The target is putidaredoxin, a bacterial protein.

Target sequence: MPSAVFELPDGAELVLDVPDDWSLMEAARRDGLEGIVAECGGGAICGTCHVQVDAAWFGRLDPPGMAEQALLEVVPERCPTSRLSCQVIMTPELDGIRLRVPSAQLEM

Starting nanobody (VHH), numbered sequentially along the chain: EVQLVESGGGLVQAGDSLRLSCTASGRTSGIVARAWFRQAPGKEREFVSVIARKDGPTDYADSVRGRFSISADSAKNTVYLQMNSLKPEDTAVYYCAVIELDPRRLPYGPIFEIHWGQGTQVTVSS

This is the structural model for those sequences.
Amino acid sequence: MPSAVFELPDGAELVLDVPDDWSLMEAARRDGLEGIVAECGGGAICGTCHVQVDAAWFGRLDPPGMAEQALLEVVPERCPTSRLSCQVIMTPELDGIRLRVPSAQLEM
Amino acid sequence: EVQLVESGGGLVQAGDSLRLSCTASGRTSGIVARAWFRQAPGKEREFVSVIARKDGPTDYADSVRGRFSISADSAKNTVYLQMNSLKPEDTAVYYCAVIELDPRRLPYGPIFEIHWGQGTQVTVSS
Repeated sequence: MPSAVFELPDGAELVLDVPDDWSLMEAARRDGLEGIVAECGGGAICGTCHVQVDAAWFGRLDPPGMAEQALLEVVPERCPTSRLSCQVIMTPELDGIRLRVPSAQLEM
Repeated sequence: EVQLVESGGGLVQAGDSLRLSCTASGRTSGIVARAWFRQAPGKEREFVSVIARKDGPTDYADSVRGRFSISADSAKNTVYLQMNSLKPEDTAVYYCAVIELDPRRLPYGPIFEIHWGQGTQVTVSS
């Protein structure tokens, strides 16, 4: 089963199993990161799933679509490798992908 | 489904102002952001401005920053784009867009959908 490494704001790393075809956000929700990446409850995204993708991995992702592009303009701590984790879908090629969780998320 | 109605486009002179509006109707509870994009002839559709939900943070493309202002009237489900100091380079079809959360795709695949208005023409002559 593929895995993803989430670096938390305090520097701790969590390694989560992410089934193929799942979003990284859904795996984080399942495994109890709801206070970090999913404040909206019920699977709703309100800009609360922002992650900063490690530079070594960022180029392997498909570019963000127009909806993600627009939302990324308003997330706190936006950086050049920012993505919304609900838009990053696990594949075998992404096994071991590394992300940093920002200290703040867009409040809705 | 959500329906979008844009208005306010037209032909103006360089230096003039226009205000575009876009009203959403139908199912609007899943809208998480409203945005403006534009497309000049022969070019790809490009981002202009975004506002998160009702009165959240905003941002702008560098080419319009300081001249354009986005705002929303949540009571009317309407987003506005105030365009000041217009230049011929601003000539384009302007599209209203809403970004809707679609949780039915969980846990598989992306959950944001974008819905487009029909577009309104803005022409700025020199």

All structures here are models, and the effects on binding are predicted from their interfaces rather than measured.

## Design 1: F112Y

With F112Y, in CDR3 of the nanobody, computed binding goes up. Phe112 packs against the target's Ile45, Leu71, Leu84, Cys86 and Gln87. Tyrosine keeps the ring against Leu71, Leu84 and Cys86, gives up Ile45 and Gln87, and adds a hydrogen bond to the backbone of target Gly47. Nearby, the binder's Pro110 picks up Gln87 and its Ile111 reaches target Met25.

The site seems to suit an aromatic ring, with a backbone partner within reach of a hydroxyl at its tip. This design becomes the parent.

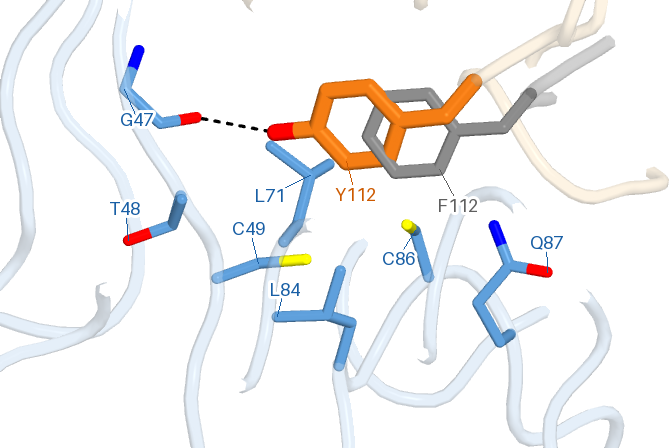
F112Y among target Gly47, Leu71, Leu84 and Cys86, with the old side chain in gray, the new one in orange and target residues in blue. These views use one predicted model apiece and draw its polar contacts as dashes; only those that persist from model to model count as bonds in the text.

## Design 2: V50S

V50S is predicted to destabilize the complex severely. In the parent, Val50 of CDR2 rests on Ala70 and Glu73 in a target helix. The serine variant cannot be placed on the target with confidence, so its contacts are unknown. Serine is smaller and polar, and a plausible reading is that it covers the methyl group of Ala70 poorly. Val50 stays.

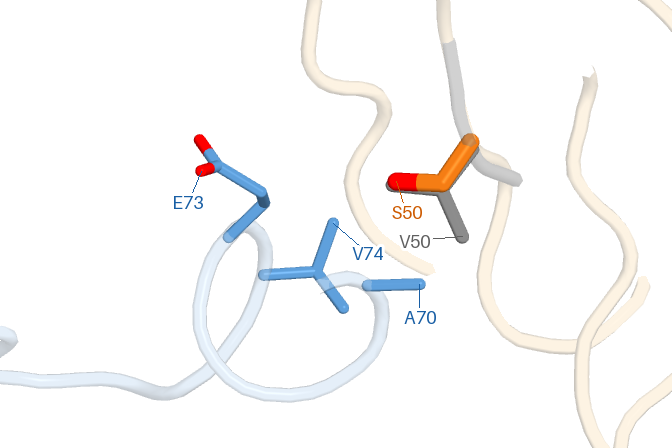
V50S laid onto the parent's pose, beside target Ala70, Glu73 and Val74.

## Design 3: P57V

Computed binding goes down with P57V. The CDR2 proline touches both Val74 and Leu106 of the target, whereas valine keeps only Val74. The binder's Ala52 gains contact with Val74 and its Lys54 forms a salt bridge with target Glu107, but its Leu101 loses target Ile45.

The new salt bridge is evidently not enough. Proline may matter both for spanning the two hydrophobic side chains and for restraining the CDR2 backbone, and it is kept.

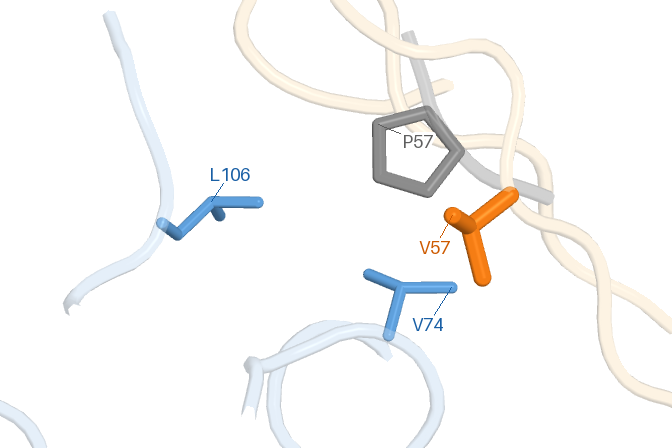
P57V next to target Val74 and Leu106.

## Design 4: Y108R/G109A

The CDR3 pair Y108R/G109A is predicted to destabilize the complex. The binder's Tyr108 has no consistent contact in the parent, while Arg108 packs on target Glu26 and hydrogen-bonds through its backbone to target Ser23. Position 109 only grazes the target, as either glycine or alanine.

The binder's Pro110 also gains contacts with target Cys86 and Gln87, but elsewhere its Val32, Phe47 and Val50 lose target Met108, Ala70 and Glu73, respectively. Gains around CDR3 may come at the cost of fit across the rest of the interface. The two effects cannot be separated, and neither mutation is adopted.

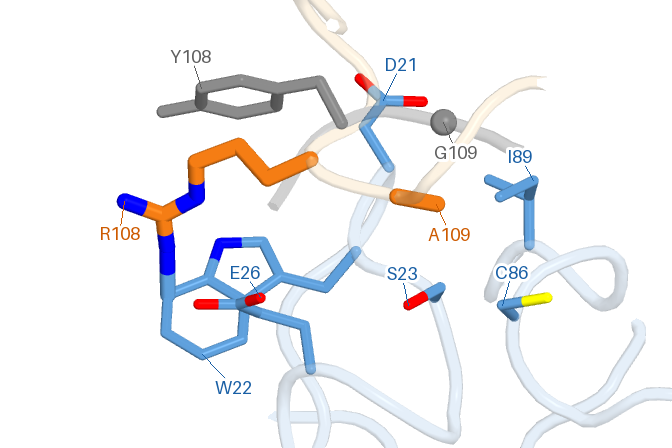
Y108R/G109A with target Ser23, Glu26, Cys86 and Ile89.

## Design 5: V32D

V32D, in CDR1, makes computed binding go down. Valine and aspartate both lie against target Met108, so the contact survives but its chemistry changes. A carboxylate beside methionine probably sheds some water without finding a polar partner in return. The binder's Leu101 and Pro110 also lose their contacts with target Ile45 and Gln87. The parent keeps valine.

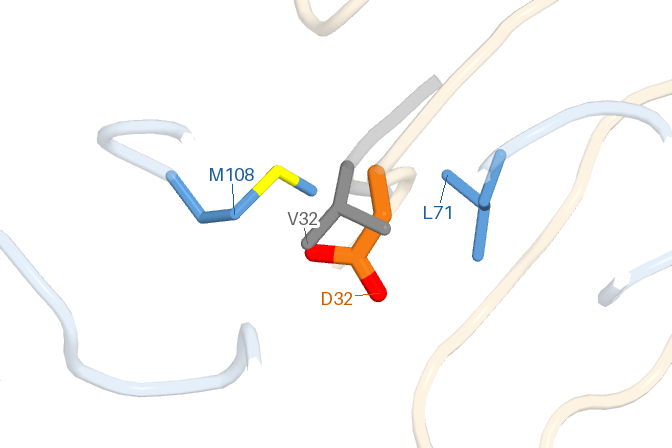
V32D near target Leu71 and Met108.

## Design 6: P57S/I99F

Computed binding drops steeply for P57S/I99F. In the parent, Pro57 covers target Val74 and Leu106, and Ile99 in CDR3 sits on Ala67 and Leu71 of the target helix. The variant yields no reliable bound arrangement.

Serine would remove the proline's nonpolar ring, and phenylalanine could crowd the helix. Design 3 suggests that losing the proline carries a cost of its own, but the share due to each mutation is unknown. Both are dropped.

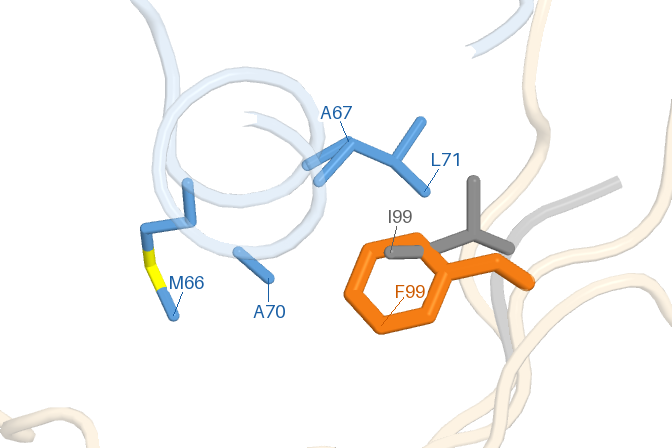
I99F by target Met66, Ala67, Ala70 and Leu71.

## Design 7: Y112W

Y112W is predicted to destabilize the complex strongly. The parent's tyrosine fits against target Leu71, Leu84 and Cys86 and bonds to the backbone of Gly47. With tryptophan, the modelled placement of the nanobody becomes too uncertain to interpret. Since both phenylalanine and tyrosine fit here, the likely difficulty is the wider double ring. Tyr112 remains.

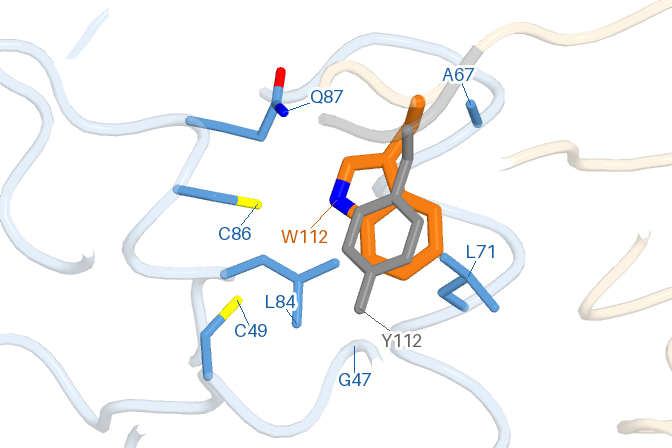
Y112W among target Gly47, Leu71, Leu84, Cys86 and Gln87.

## Design 8: D59F

For D59F, computed binding goes down. Asp59 in CDR2 lies against target Glu73, putting two negative charges close together. Phenylalanine removes that repulsion and still touches Glu73, but offers its carboxylate no conventional hydrogen bond. The binder's Val32 gains target Leu71, while its Val50, Pro110 and Ile111 lose Glu73, Gln87 and Met25.

Removing the charge is not sufficient in this case, perhaps because a bulky nonpolar ring is a poor neighbor for glutamate. The parent is unchanged.

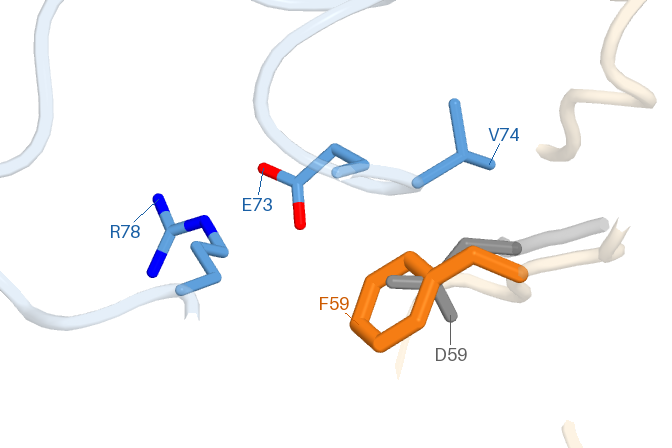
D59F beside target Glu73, Val74 and Arg78.

## Design 9: V50L/I111L

Together, V50L/I111L are predicted to destabilize the complex. The longer Leu50 keeps target Ala70 but trades Glu73 for Val74. In CDR3, Leu111 touches the same target residues as isoleucine: Met25, Ile45 and Cys86. The binder's Leu101 loses Ile45, and its Ile114 loses target Met66.

Both mutations preserve hydrophobic character, so shape is the likelier issue, as each replaces a beta-branched side chain with one that branches farther out. Either could be responsible, and neither is retained.

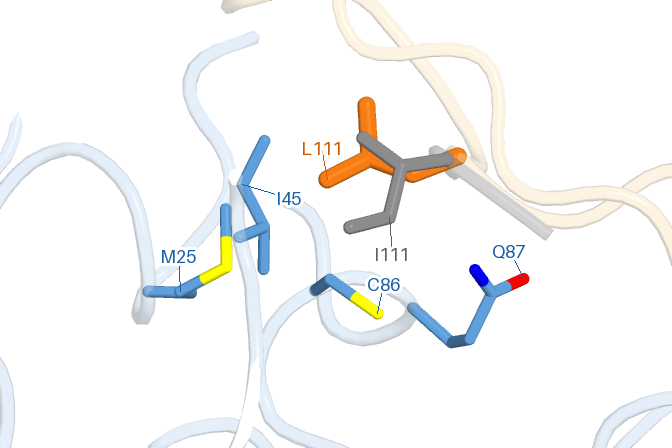
I111L against target Met25, Ile45, Cys86 and Gln87.

## Design 10: L101V

L101V leaves computed binding essentially unchanged. Leu101 in CDR3 packs against target Ile45, which the shorter valine only brushes. That contact thus appears to contribute little, and its loss in Designs 3, 5 and 9 is unlikely to explain their outcomes by itself. With nothing gained, the parent keeps leucine.

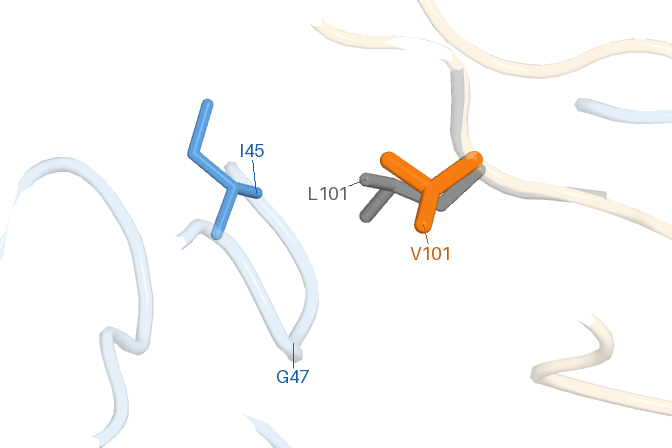
L101V near target Ile45 and Gly47.

## Design 11: G30N/D59N

Computed binding goes up sharply with G30N/D59N. Position 30 in CDR1 makes no lasting target contact as glycine or asparagine. At position 59, asparagine has nearly the shape of aspartate but no charge, and its amide can donate hydrogen bonds. It still packs on target Glu73 and now bonds to both its side chain and its backbone. Elsewhere, the binder's Tyr108 gains target Glu26, and Val50 loses Glu73.

Replacing repulsion with hydrogen bonding is an attractive explanation, and it would account for the contrast with phenylalanine in Design 8. However, D59N is not tested alone, and G30N could act through the shape of its loop. Both mutations join F112Y in the new parent.

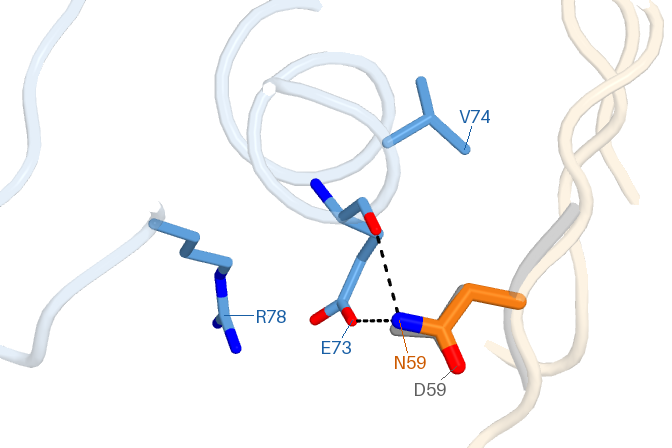
D59N beside target Glu73, Val74 and Arg78.

## Design 12: A35I/V50P

A35I/V50P is predicted to destabilize the complex greatly. Ala35 in CDR1 hardly reaches target Ala70, while isoleucine packs against it. Pro50, however, leaves Ala70 for Val74. The framework residues Phe37 and Arg45 lose target Ala70 and Met66, and the binder's Lys54 loses Met108, although CDR3 gains contacts around target Asp21 to Ser23.

The extra bulk at 35 may displace the helix, or proline may distort the strand at 50 by removing a backbone hydrogen-bond donor. The pair is discarded.

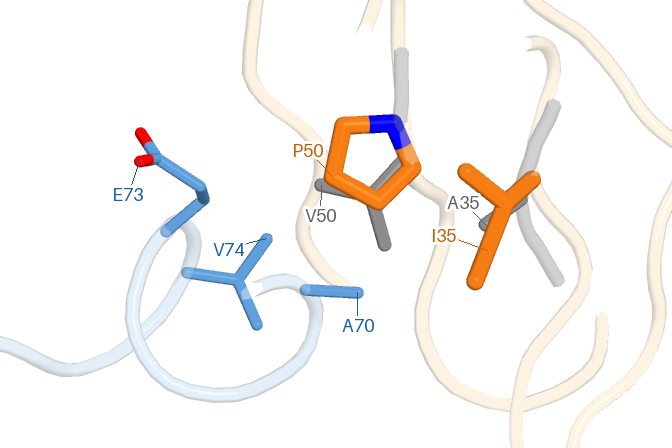
A35I/V50P with target Ala70, Glu73 and Val74.

## Design 13: Y112T

Y112T sends computed binding down by a large margin. In the current parent, Tyr112 packs against target Leu71, Leu84, Cys86 and Met108; the Gly47 hydrogen bond is no longer seen. Threonine merely skims Ala67, Glu68, Leu71 and Gln87 of the target.

It retains a hydroxyl but lacks the ring's reach, which suggests that filling this hydrophobic site is a major part of what tyrosine does. Tyrosine is kept.

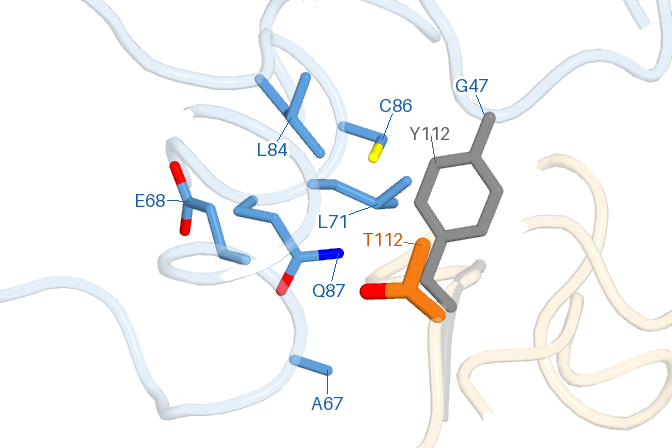
Y112T near target Ala67, Glu68, Leu71, Leu84, Cys86 and Gln87.

## Design 14: Y108V

Y108V is predicted to destabilize the complex. The binder's Tyr108 now rests on target Glu26, whereas valine makes only glancing contact with Asp21 and Ser23. The binder's Lys54, Leu106 and Ile111 also lose target Met108, Ile45 and Met25, respectively.

Tyrosine may help position CDR3 as well as touch the target. Reaching Glu26 does not guarantee a gain, since arginine does so in Design 4. Tyr108 stays.

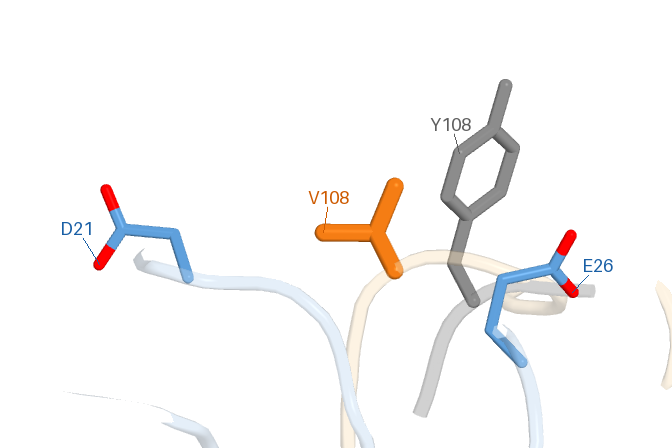
Y108V near target Asp21 and Glu26.

## Design 15: L106E/Y112I

Computed binding goes down when L106E/Y112I are combined in CDR3. The binder's Leu106 packs on target Arg29 and Ile45. Glutamate loses both, forms no salt bridge with Arg29 and only grazes the like-charged target Glu26. Ile112 keeps target Leu71 and picks up Ala67 and Gln87, but loses Leu84, Cys86 and Met108.

As with threonine, a shorter side chain at 112 seems unable to fill the ring's place, though L106E may share in the loss. Neither mutation is carried forward.

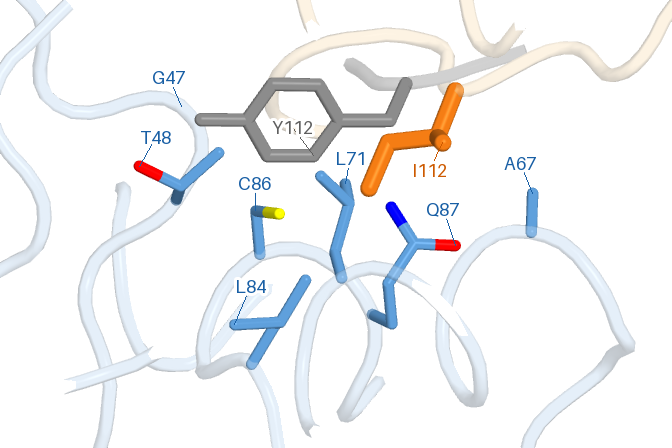
Y112I among target Ala67, Leu71, Leu84, Cys86 and Gln87.

## Design 16: P57I/I111E

P57I/I111E is predicted to destabilize the complex substantially. Like valine in Design 3, Ile57 holds target Val74 but loses target Leu106, which the binder's Ala52 also leaves. Ile111 packs on target Met25 and Cys86; glutamate keeps Cys86 and exchanges Met25 for a salt bridge with target Arg29.

That ion pair may not repay the cost of putting a charge among hydrophobic side chains, but the loss of proline prevents a separate estimate. The parent stands.

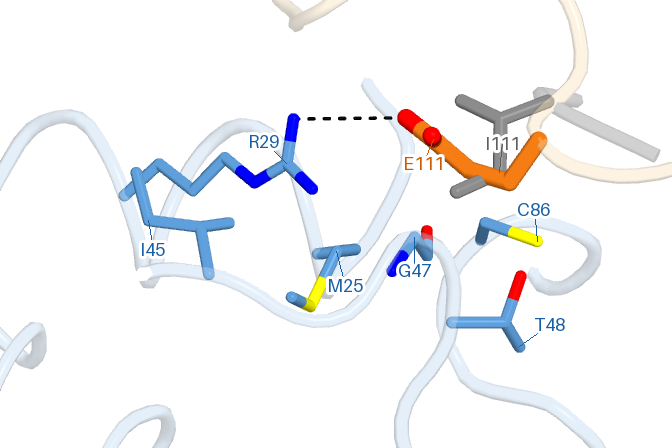
I111E with target Met25, Arg29, Ile45 and Cys86.

## Overall best design

Design 11 is the best overall. It carries G30N/D59N/F112Y, its computed binding is far above that of the starting nanobody, and its interface is modelled with confidence.

Final sequence: EVQLVESGGGLVQAGDSLRLSCTASGRTSNIVARAWFRQAPGKEREFVSVIARKDGPTNYADSVRGRFSISADSAKNTVYLQMNSLKPEDTAVYYCAVIELDPRRLPYGPIYEIHWGQGTQVTVSS

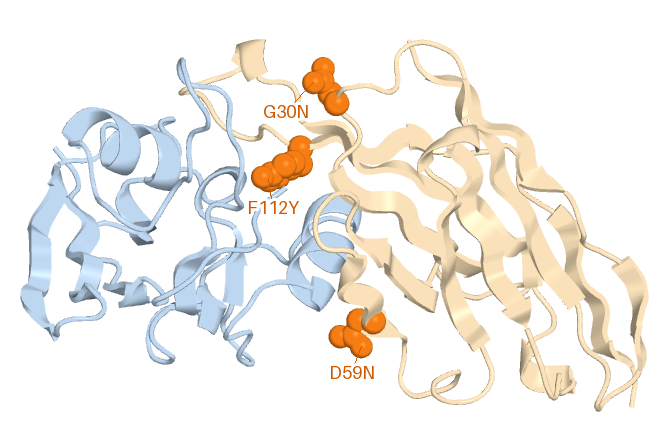
The final complex, with the target in pale blue, the binder in pale orange and the side chains that differ from the start as orange spheres.

## What the target wants

The predictions favor a single aromatic ring at binder position 112, against target Leu71, Leu84 and Cys86. Tyrosine does best, while tryptophan and threonine are both very costly. Beside target Glu73, they favor a small neutral hydrogen-bond donor, Asn59, over an acid or a bulky ring, with the caveat that its gain comes together with G30N.

The target helix from Met66 to Val74 is covered by the binder's Phe37, Arg45, Phe47, Val50, Ile99, Ile114 and Trp116, a mostly nonpolar surface in which every design that replaces Val50 fares worse. The predictions also favor Pro57 across target Val74 and Leu106, nonpolar Val32 against target Met108, and Tyr108 by target Glu26. Less certainly, they favor hydrophobic residues at binder positions 106 and 111, while position 101 accepts leucine or valine.

The changes to avoid are putting acidic side chains on hydrophobic contacts and altering the size of residues that already fit. In these models, a new salt bridge does not rescue a design that gives up such packing.